# Mutating an antibody Fv against a halobacterial UspA domain

The target is a UspA domain-containing protein from Halobacteria.

Target sequence (residues named without a prefix): MIVAAVGESDRSEQVVAEADALADAFDEETHVVHVLSPMEARKIEQNATESSTMELDDDPDDGEGAAQKIAAAATVGSGATPVGLVGKASERIIAYADEHDARYVVVGKRKRSPTGKAVFGSVTQSVLLNADQPVLSVM

Starting Fv (heavy chain H: and light chain L:, each numbered sequentially): VH: QVQLVQSGAEVKKPGASVKVSCKAFGYTSTNDLMHWVRQAPGQGLEWVGWILIKSGYTRYAQKFQGRVTMTRDTSISTAYMELSRLRSDDTAVYYCARSNDYSYTTLYSWGQGTMVTVSS VL: DIQMTQSPSSVSASVGDRVTIACQASQYIRSFLNWYQQRPGKAPQLLIYKASNLQSGVPSRFSGSGSGTDFTLTINSLQPEDFATYYCQQYRRNPLTFGGGTKLEIK

Predicted starting complex, target first:
């Protein structure tokens, strides 16, 4: 299978599209993975009653469920499997890819930070350096 | 192994709503999908939509947008499909079907089906 | 939406015969195709996944082949329990879509 590591940015569509293209080429499925930090998960759980998207009867105190919703939103038009995880993003992405024998990990690059500096995401750099699988970085 | 048990047959009038339940027994994964598929008498299979059991996120076939709502209650391992503004052409057997956590698009386990009859 | 066309819509055959059922996708779906068997009055059951992989417990007389847009289900040496309706299903894109079915009847 192919791992597509997505954030909440508009780049997620491109990451999923490239992951699907690889999955098609190898006749494999795509798993779309989103990782929330423990802090982000707690914040989402604390805000669930007032500012969350509560149109569905869901379990908002489960950070992995919230992460899964973000992954699922990125699967528009795709037959990919959405996966939500909580923890350190690079570590959980690498562990997930290893556990599922992923052929490729697809990640996005950051452009510039809000401060105007060219910043490559620490998650992307860590995945590139530490994953055992080939990594495709989508600009 | 997962066994799926659905609620009993229902007879409804046009314009009413129906809510079908599907209870899962056995081992389940957090990434599982519950699909809903219907079959009109003497007809083929038609996909209605799916729900992610863990998150409650849903995706529906365009034909059912605005009339179908899928929900779940994880505390009792039960998924629901509600279809509103029923018409006679909604008469069908409604199946729940579960995928596994490796391929959410292959329907490995099916419920026994729930007959919904819509008639005046 | 990806349209799935099955042929024939029905086929009559005898026990011991070899039967081939065709399924064609309106778009390229690679091997993202499943086959289901439905006996009268029963829920469908998974038969073959990813075009050619037999589900656990399915007899080896069943086989699936094909990729791209053209797929086949083959039953070698038909048995009495094989008289059922067979459906293909694509999973390349949402919505999931099924073929119209092929009813296999005893001659």
């Amino acid at each position: 299978m192919i791992v597509a590591a997505v954030g909440e940015s508009d780049r997620s569509e491109q990451v999923v599209a490239e992951a699907d293209a690889l999955a098609d080429a190898f006749d494999e499925e795509t798993h779309v993975v989103h990782v929330l930090s423990p802090m982000e998960a707690r914040k989402i759980e604390q805000n669930a009653t007032e500012s969350s998207t509560m149109e569905l009867d869901d379990d908002p105190d489960d950070g992995e469920g919230a992460a899964q919703k973000i992954a699922a939103a990125a699967t528009v038009g795709s037959g990919a499997t959405p996966v939500g995880l909580v923890g350190k993003a690079s570590e959980r992405i690498i562990a997930y890819a290893d556990e599922h024998d992923a052929r490729y990990v697809v990640v996005g690059k950051r452009k510039r930070s809000p401060t105007g500096k060219a910043v490559f995401g620490s998650v992307t750099q860590s995945v590139l350096l530490n994953a055992d699988q080939p990594v495709l970085s989508v600009m | 192994q997962v066994q799926l048990v659905q609620s009993g047959a229902e007879v409804k009038k046009p314009g009413a709503s129906v809510k079908v339940s599907c209870k899962a027994f056995g081992y389940t994964s957090t990434n599982d999908l519950m699909h809903w598929v219907r079959q009109a008498p003497g007809q083929g299979l038609e996909w209605v939509g799916w729900i992610l059991i863990k998150s409650g996120y849903t995706r529906y076939a365009q034909k059912f947008q605005g009339r179908v709502t899928m929900t779940r209650d994880t505390s009792i391992s039960t998924a629901y499909m509600e279809l509103s503004r029923l018409r006679s052409d909604d008469t069908a057997v409604y199946y729940c079907a579960r995928s596994n956590d490796y391929s959410y698009t292959t329907l490995y386990s099916w419920g026994q089906g729930t007959m919904v009859t819509v008639s005046s | 939406d990806i349209q799935m066309t099955q042929s024939p819509s029905s086929v009559s055959a005898s026990v011991g015969d070899r039967v081939t059922i065709a399924c064609q996708a309106s778009q390229y779906i690679r091997s993202f195709l499943n086959w289901y068997q439905q006996r009268p009055g029963k829920a469908p059951q998974l038969l073959i996944y990813k075009a050619s992989n037999l589900q656990s417990g399915v007899p080896s007389r069943f086989s699936g082949s094909g990729s791209g847009t053209d797929f086949t289900l083959t039953i070698n040496s038909l048995q009495p329990e094989d008289f059922a309706t067979y459906y293909c299903q694509q999973y390349r894109r949402n919505p999931l879509t099924f073929g119209g079915g092929t009813k296999l009847e005893i001659k």

Every structure and every effect on binding here is a computed prediction, not a measurement.

## Round 1: H:T105N/L:F32L/L:R93D

What happens when three loops change at once? L:F32 rests against E28, while H:T105 only grazes E29 and G79, and L:R93 grazes G77.

The trio is expected to help greatly and becomes the current lead. H:N105 hydrogen-bonds to the G79 backbone, L:L32 sits against E29, and L:D93 stays peripheral. Elsewhere, L:Y28 engages D24, and H:N31 replaces H:S55 at Q68. The new bonds may contribute, but no single mutation can take the credit.

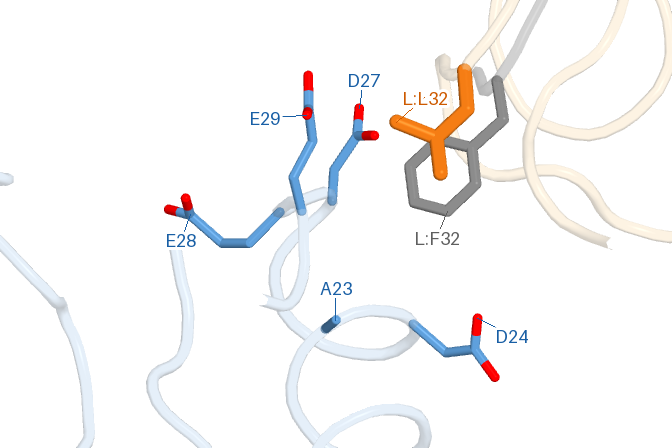
L:F32L near E28 and E29, with the old side chain gray, the new one orange and target residues blue. Only one of the repeated predictions is pictured each time, with dashes for its possible hydrogen bonds; the description keeps to bonds found in a majority of the models.

## Round 2: L:N94Q

Does a longer amide suit L:N94, whose backbone bonds to that of G77?

Predicted binding hardly moves, so the current lead stays. Glutamine keeps that bond and adds one to the S78 backbone, but H:R59 loses its bond to T75, perhaps offsetting the gain.

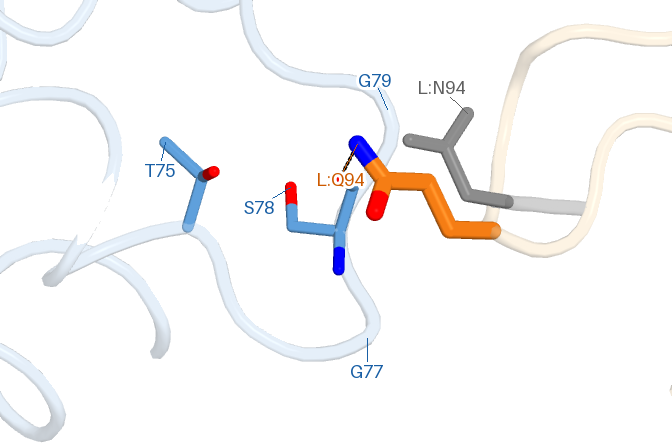
L:N94Q beside target residues T75, G77, S78 and G79.

## Round 3: L:R30T

Can threonine stand in for L:R30? This CDR-L1 arginine forms salt bridges with D20 and D24, bonds to the D20 and E28 backbones, and lies along A23, D24 and D27.

The swap is computed to be strongly unfavorable and is dropped. Threonine keeps only contact with D24, which L:Y28 releases. A short, neutral side chain probably lacks the reach and charge for this acidic patch.

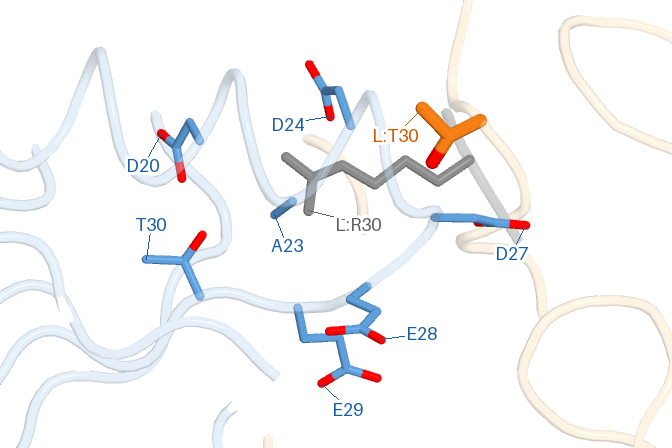
L:R30T facing target residues D20, D24, D27 and E28.

## Round 4: H:L33A

What comes of trimming H:L33, a CDR-H1 residue with no lasting target contact?

This is expected to help, and it joins the current lead. Alanine makes no lasting contact either, but H:S55 regains Q68 as H:N31 lets go, and H:Y102 meets the target histidine H31. The effect looks indirect: less bulk may let neighboring loops settle.

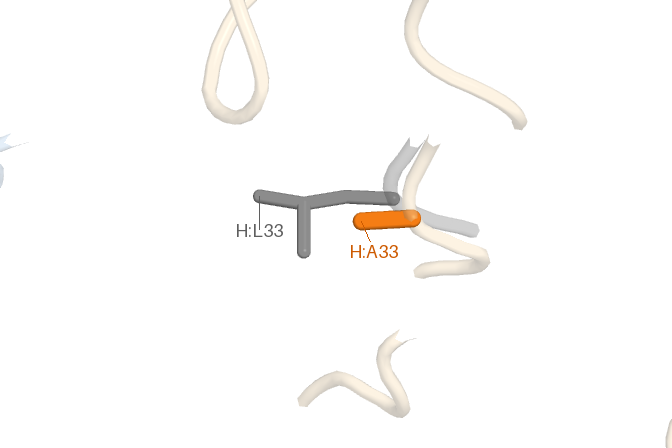
H:L33A, with no target residue close enough to draw.

## Round 5: L:Y91W

How does a larger ring fare at L:Y91, which hydrogen-bonds to E29 from CDR-L3?

It is computed to be about neutral and is not kept. Tryptophan leans on E29 without the bond. L:R30 gains a bond to the D20 backbone while L:R92 loses its D20 salt bridge, among shifts that may roughly cancel.

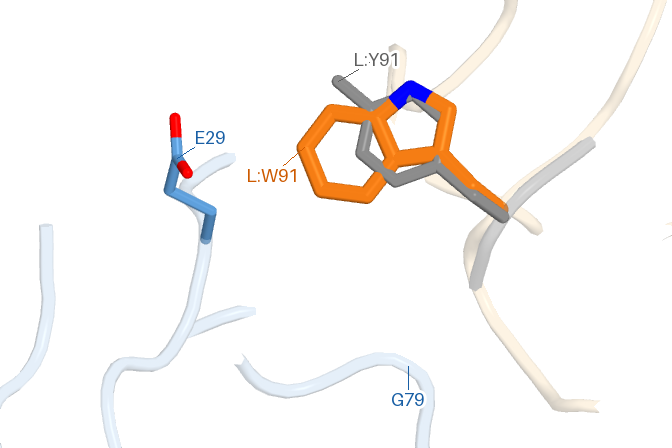
L:Y91W next to target residues E29 and G79.

## Round 6: L:D93N

Does the charge matter on L:D93, which only brushes G77, S78 and G79?

Removing it is expected to make little difference, and aspartate stays. Asparagine skims the same loop, suggesting that this position contributes little directly.

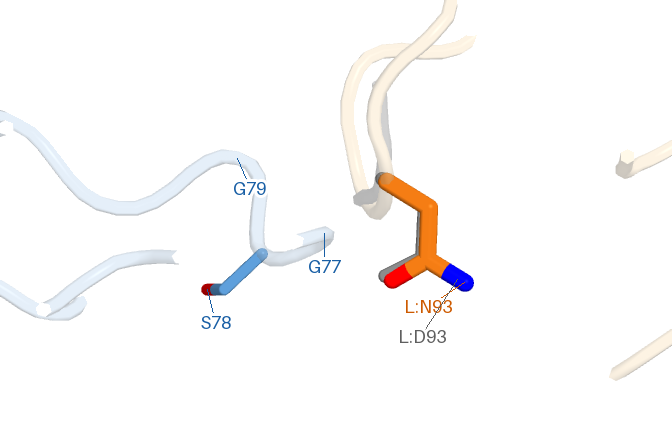
L:D93N alongside target residues G77, S78 and G79.

## Round 7: H:Y57F/L:R30Y/L:L32Y

What do three aromatic replacements do? H:Y57 lies against K69, A72 and A73, L:R30 pairs with D20 and D24, and L:L32 contacts E29.

Together they are expected to hurt, so the current lead stands. H:F57 loses A73, L:Y30 only rests on D24, and L:Y32 leaves E29 to graze D20. The missing salt bridges are a plausible cause, though the effects cannot be separated.

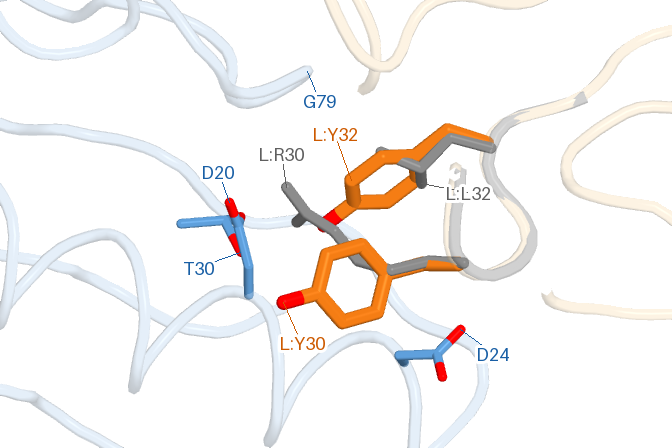
L:R30Y/L:L32Y near D20 and D24, with the old binder laid onto the new pose.

## Round 8: H:Y102H

Can a smaller ring replace H:Y102, which sits in CDR-H3 against target histidines H31 and H100?

The computed result is essentially unchanged, and tyrosine is retained. Histidine only skims H31 and T81, but framework residue H:T74 picks up a bond to D59, which may compensate.

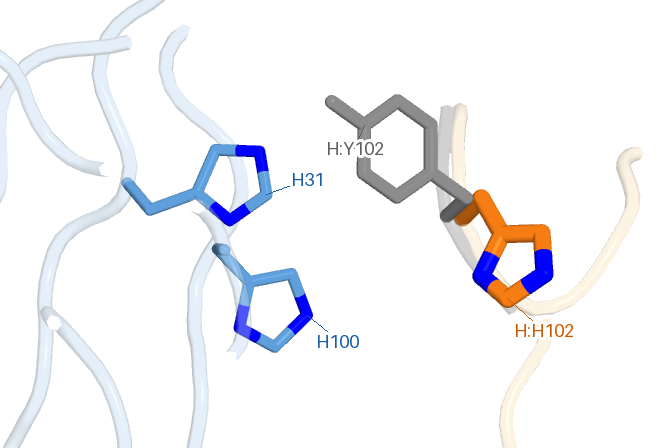
H:Y102H with target histidines H31 and H100.

## Round 9: H:N105S

What if H:N105, bonded to the G79 backbone, shrinks to serine?

No real change in binding is expected, and asparagine remains. Serine loses the bond, while L:N94 gains one to the S78 backbone. The H:N105 bond therefore seems dispensable.

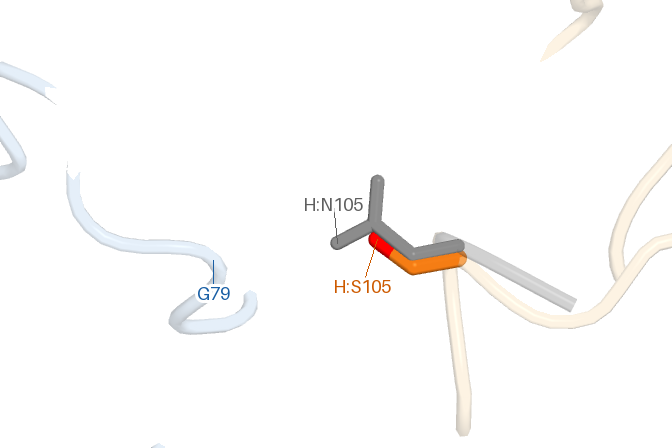
H:N105S beside target residue G79.

## Round 10: H:K54G/H:Y57F/L:R30E

How does the interface respond to one charge removed, another reversed and a hydroxyl deleted? H:K54 forms a salt bridge with E64, H:Y57 covers K69, A72 and A73, and L:R30 bridges D20 and D24.

This set is expected to hurt badly and is discarded. No reliable binding arrangement emerges, so new contacts cannot be read. Glutamate would probably repel the acidic patch, and glycine cannot pair with E64.

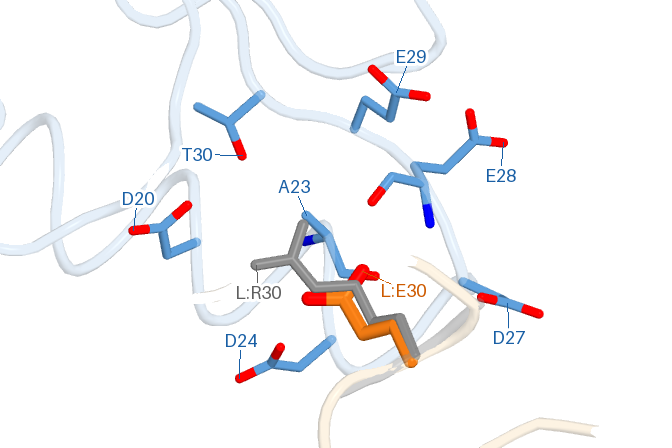
L:R30E near D20, D24 and E28, with the variant laid onto the earlier design's pose.

## Round 11: H:D101E/H:N105D/L:R92K

Are close chemical relatives interchangeable here? H:D101 has no stable contact, H:N105 bonds to G79, and L:R92 pairs with D20 and D24 while its backbone bonds to G79.

The combination is computed to be unfavorable and is set aside. H:E101 remains unengaged, H:D105 loses its bond, and L:K92 keeps only the backbone bond. Losing several polar contacts together may explain it, as may adding negative charge near an acidic target.

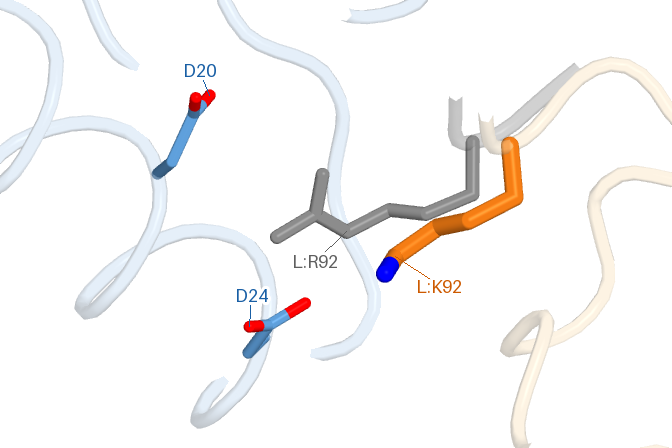
L:R92K opposite target residues D20 and D24.

## Round 12: L:R92H

What happens when L:R92 alone, with its salt bridges to D20 and D24, becomes histidine?

Modelled binding stays about level, and arginine is kept. Histidine hydrogen-bonds to D24 and preserves the G79 backbone bond, while H:T74 engages D59. These particular salt bridges appear replaceable, so their loss alone may not explain round 11.

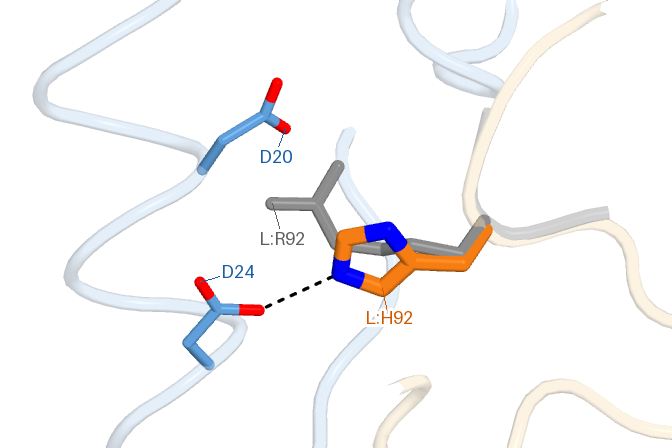
L:R92H with target residues D20 and D24.

## Round 13: H:S55F/L:R30K/L:L32T

How does lysine do in place of L:R30, at D20 and D24, alongside two changes of size? H:S55 nestles against G65, Q68 and K69, bonding to Q68, and L:L32 touches E29.

The result is computed to be highly unfavorable, leaving the current lead in place. The modelled complex is too uncertain to assign contacts. Phenylalanine may crowd the helix, and lysine may not reproduce arginine's network of bonds.

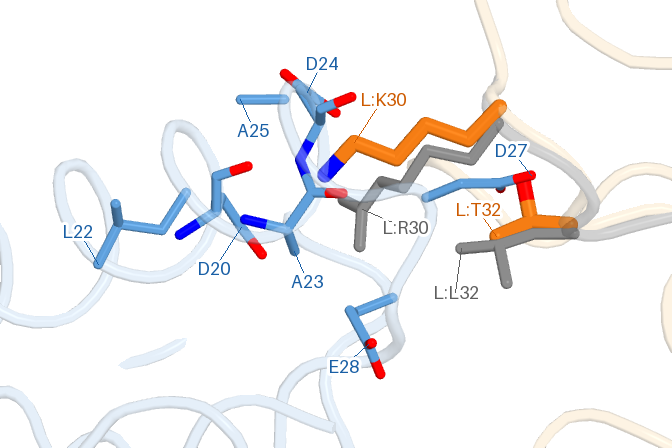
L:R30K/L:L32T near D20, D24 and D27, with the variant laid onto the earlier design's pose.

## Round 14: H:Y57F/L:L32F/L:D93S

What about two phenylalanines and a serine? H:Y57 contacts K69, A72 and A73, L:L32 meets E29, and L:D93 skims the G77 loop.

These mutations are expected to hurt and are not carried forward. H:F57 again loses A73, L:F32 only grazes E28 and E29, and L:S93 stays peripheral. L:Y28 also leaves D24. Its bond there is likewise missing in the start and round 7, hinting that a ring replacing L:L32 unsettles CDR-L1.

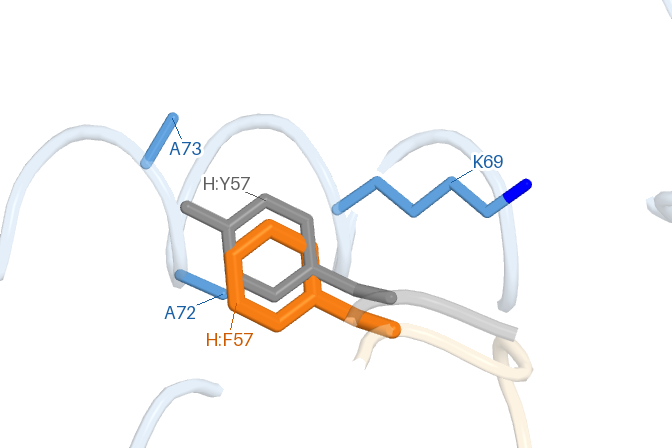
H:Y57F against target residues K69, A72 and A73.

## Round 15: H:N105P

Does proline fit where H:N105 bonds to the G79 backbone?

It is computed to be unfavorable, so asparagine stays. The bond disappears, and H:Y102 loses both target histidines. Since serine gives up the same bond harmlessly, proline's constraint on CDR-H3 is the likelier cause.

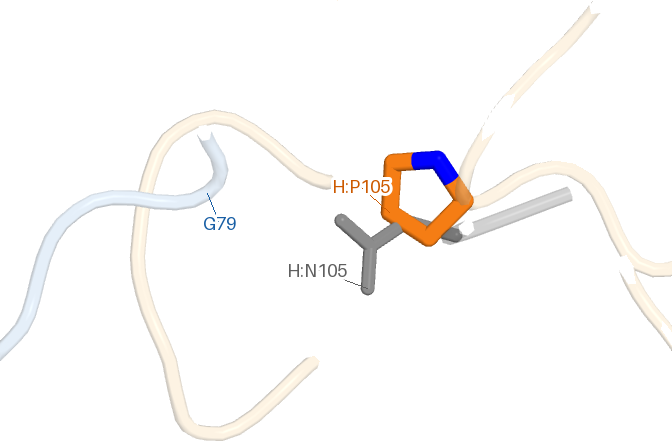
H:N105P next to target residue G79.

## Round 16: L:N94Q

How does L:N94Q fare now that the current lead carries H:L33A? L:N94 still shares a backbone bond with G77.

Here it is expected to help, and it is adopted. Glutamine only brushes G77, S78 and G79, but H:W50 and H:L52 settle against P82, and H:S103 bonds to E29. The glutamine's own contacts do not explain the gain. The contrast with round 2 suggests a shift in fit that depends on the background.

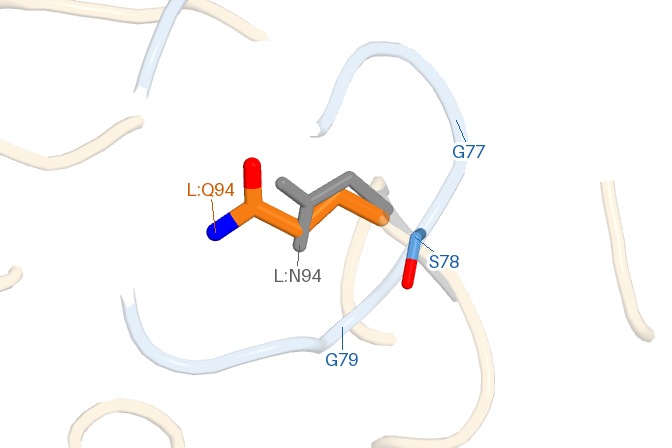
L:N94Q alongside target residues G77, S78 and G79.

## The resulting design

The best design overall carries H:L33A/H:T105N/L:F32L/L:R93D/L:N94Q and is computed to be far more favorable than the start.

Final sequence: VH: QVQLVQSGAEVKKPGASVKVSCKAFGYTSTNDAMHWVRQAPGQGLEWVGWILIKSGYTRYAQKFQGRVTMTRDTSISTAYMELSRLRSDDTAVYYCARSNDYSYNTLYSWGQGTMVTVSS VL: DIQMTQSPSSVSASVGDRVTIACQASQYIRSLLNWYQQRPGKAPQLLIYKASNLQSGVPSRFSGSGSGTDFTLTINSLQPEDFATYYCQQYRDQPLTFGGGTKLEIK

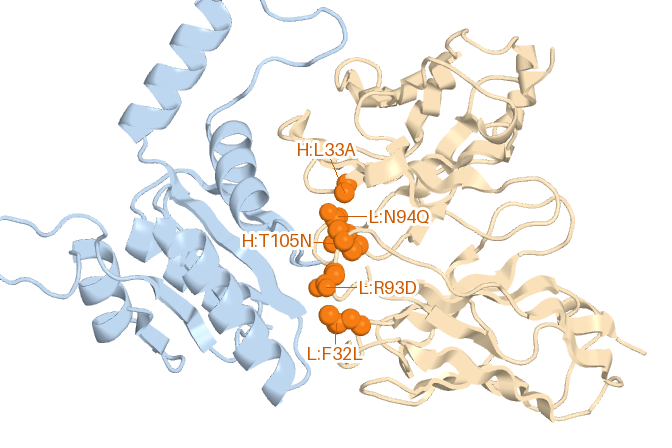
The final complex, with the target pale blue, the binder pale orange and side chains that differ from the start as orange spheres.

## What this target wants

The predictions favor arginine at L:R30, reaching D20, D24 and the E28 backbone. Every variant replacing it fares worse, although only threonine is tested alone. Nearby, L:R92 tolerates a hydrogen-bonding histidine, and L:Y91 accepts another large ring against E29.

Along the helix from E64 to A73, the favored designs keep a positive H:K54, a small polar H:S55 and the tyrosine H:Y57, though these change only in combinations. CDR-H3 adds contacts with E29, H31 and T81. Away from the main contacts, the predictions prefer a small H:A33 and, with it, L:Q94.

They argue against proline at H:N105 and, less certainly, against a ring at L:L32, bulk at H:S55 or negative charge facing the acidic patch.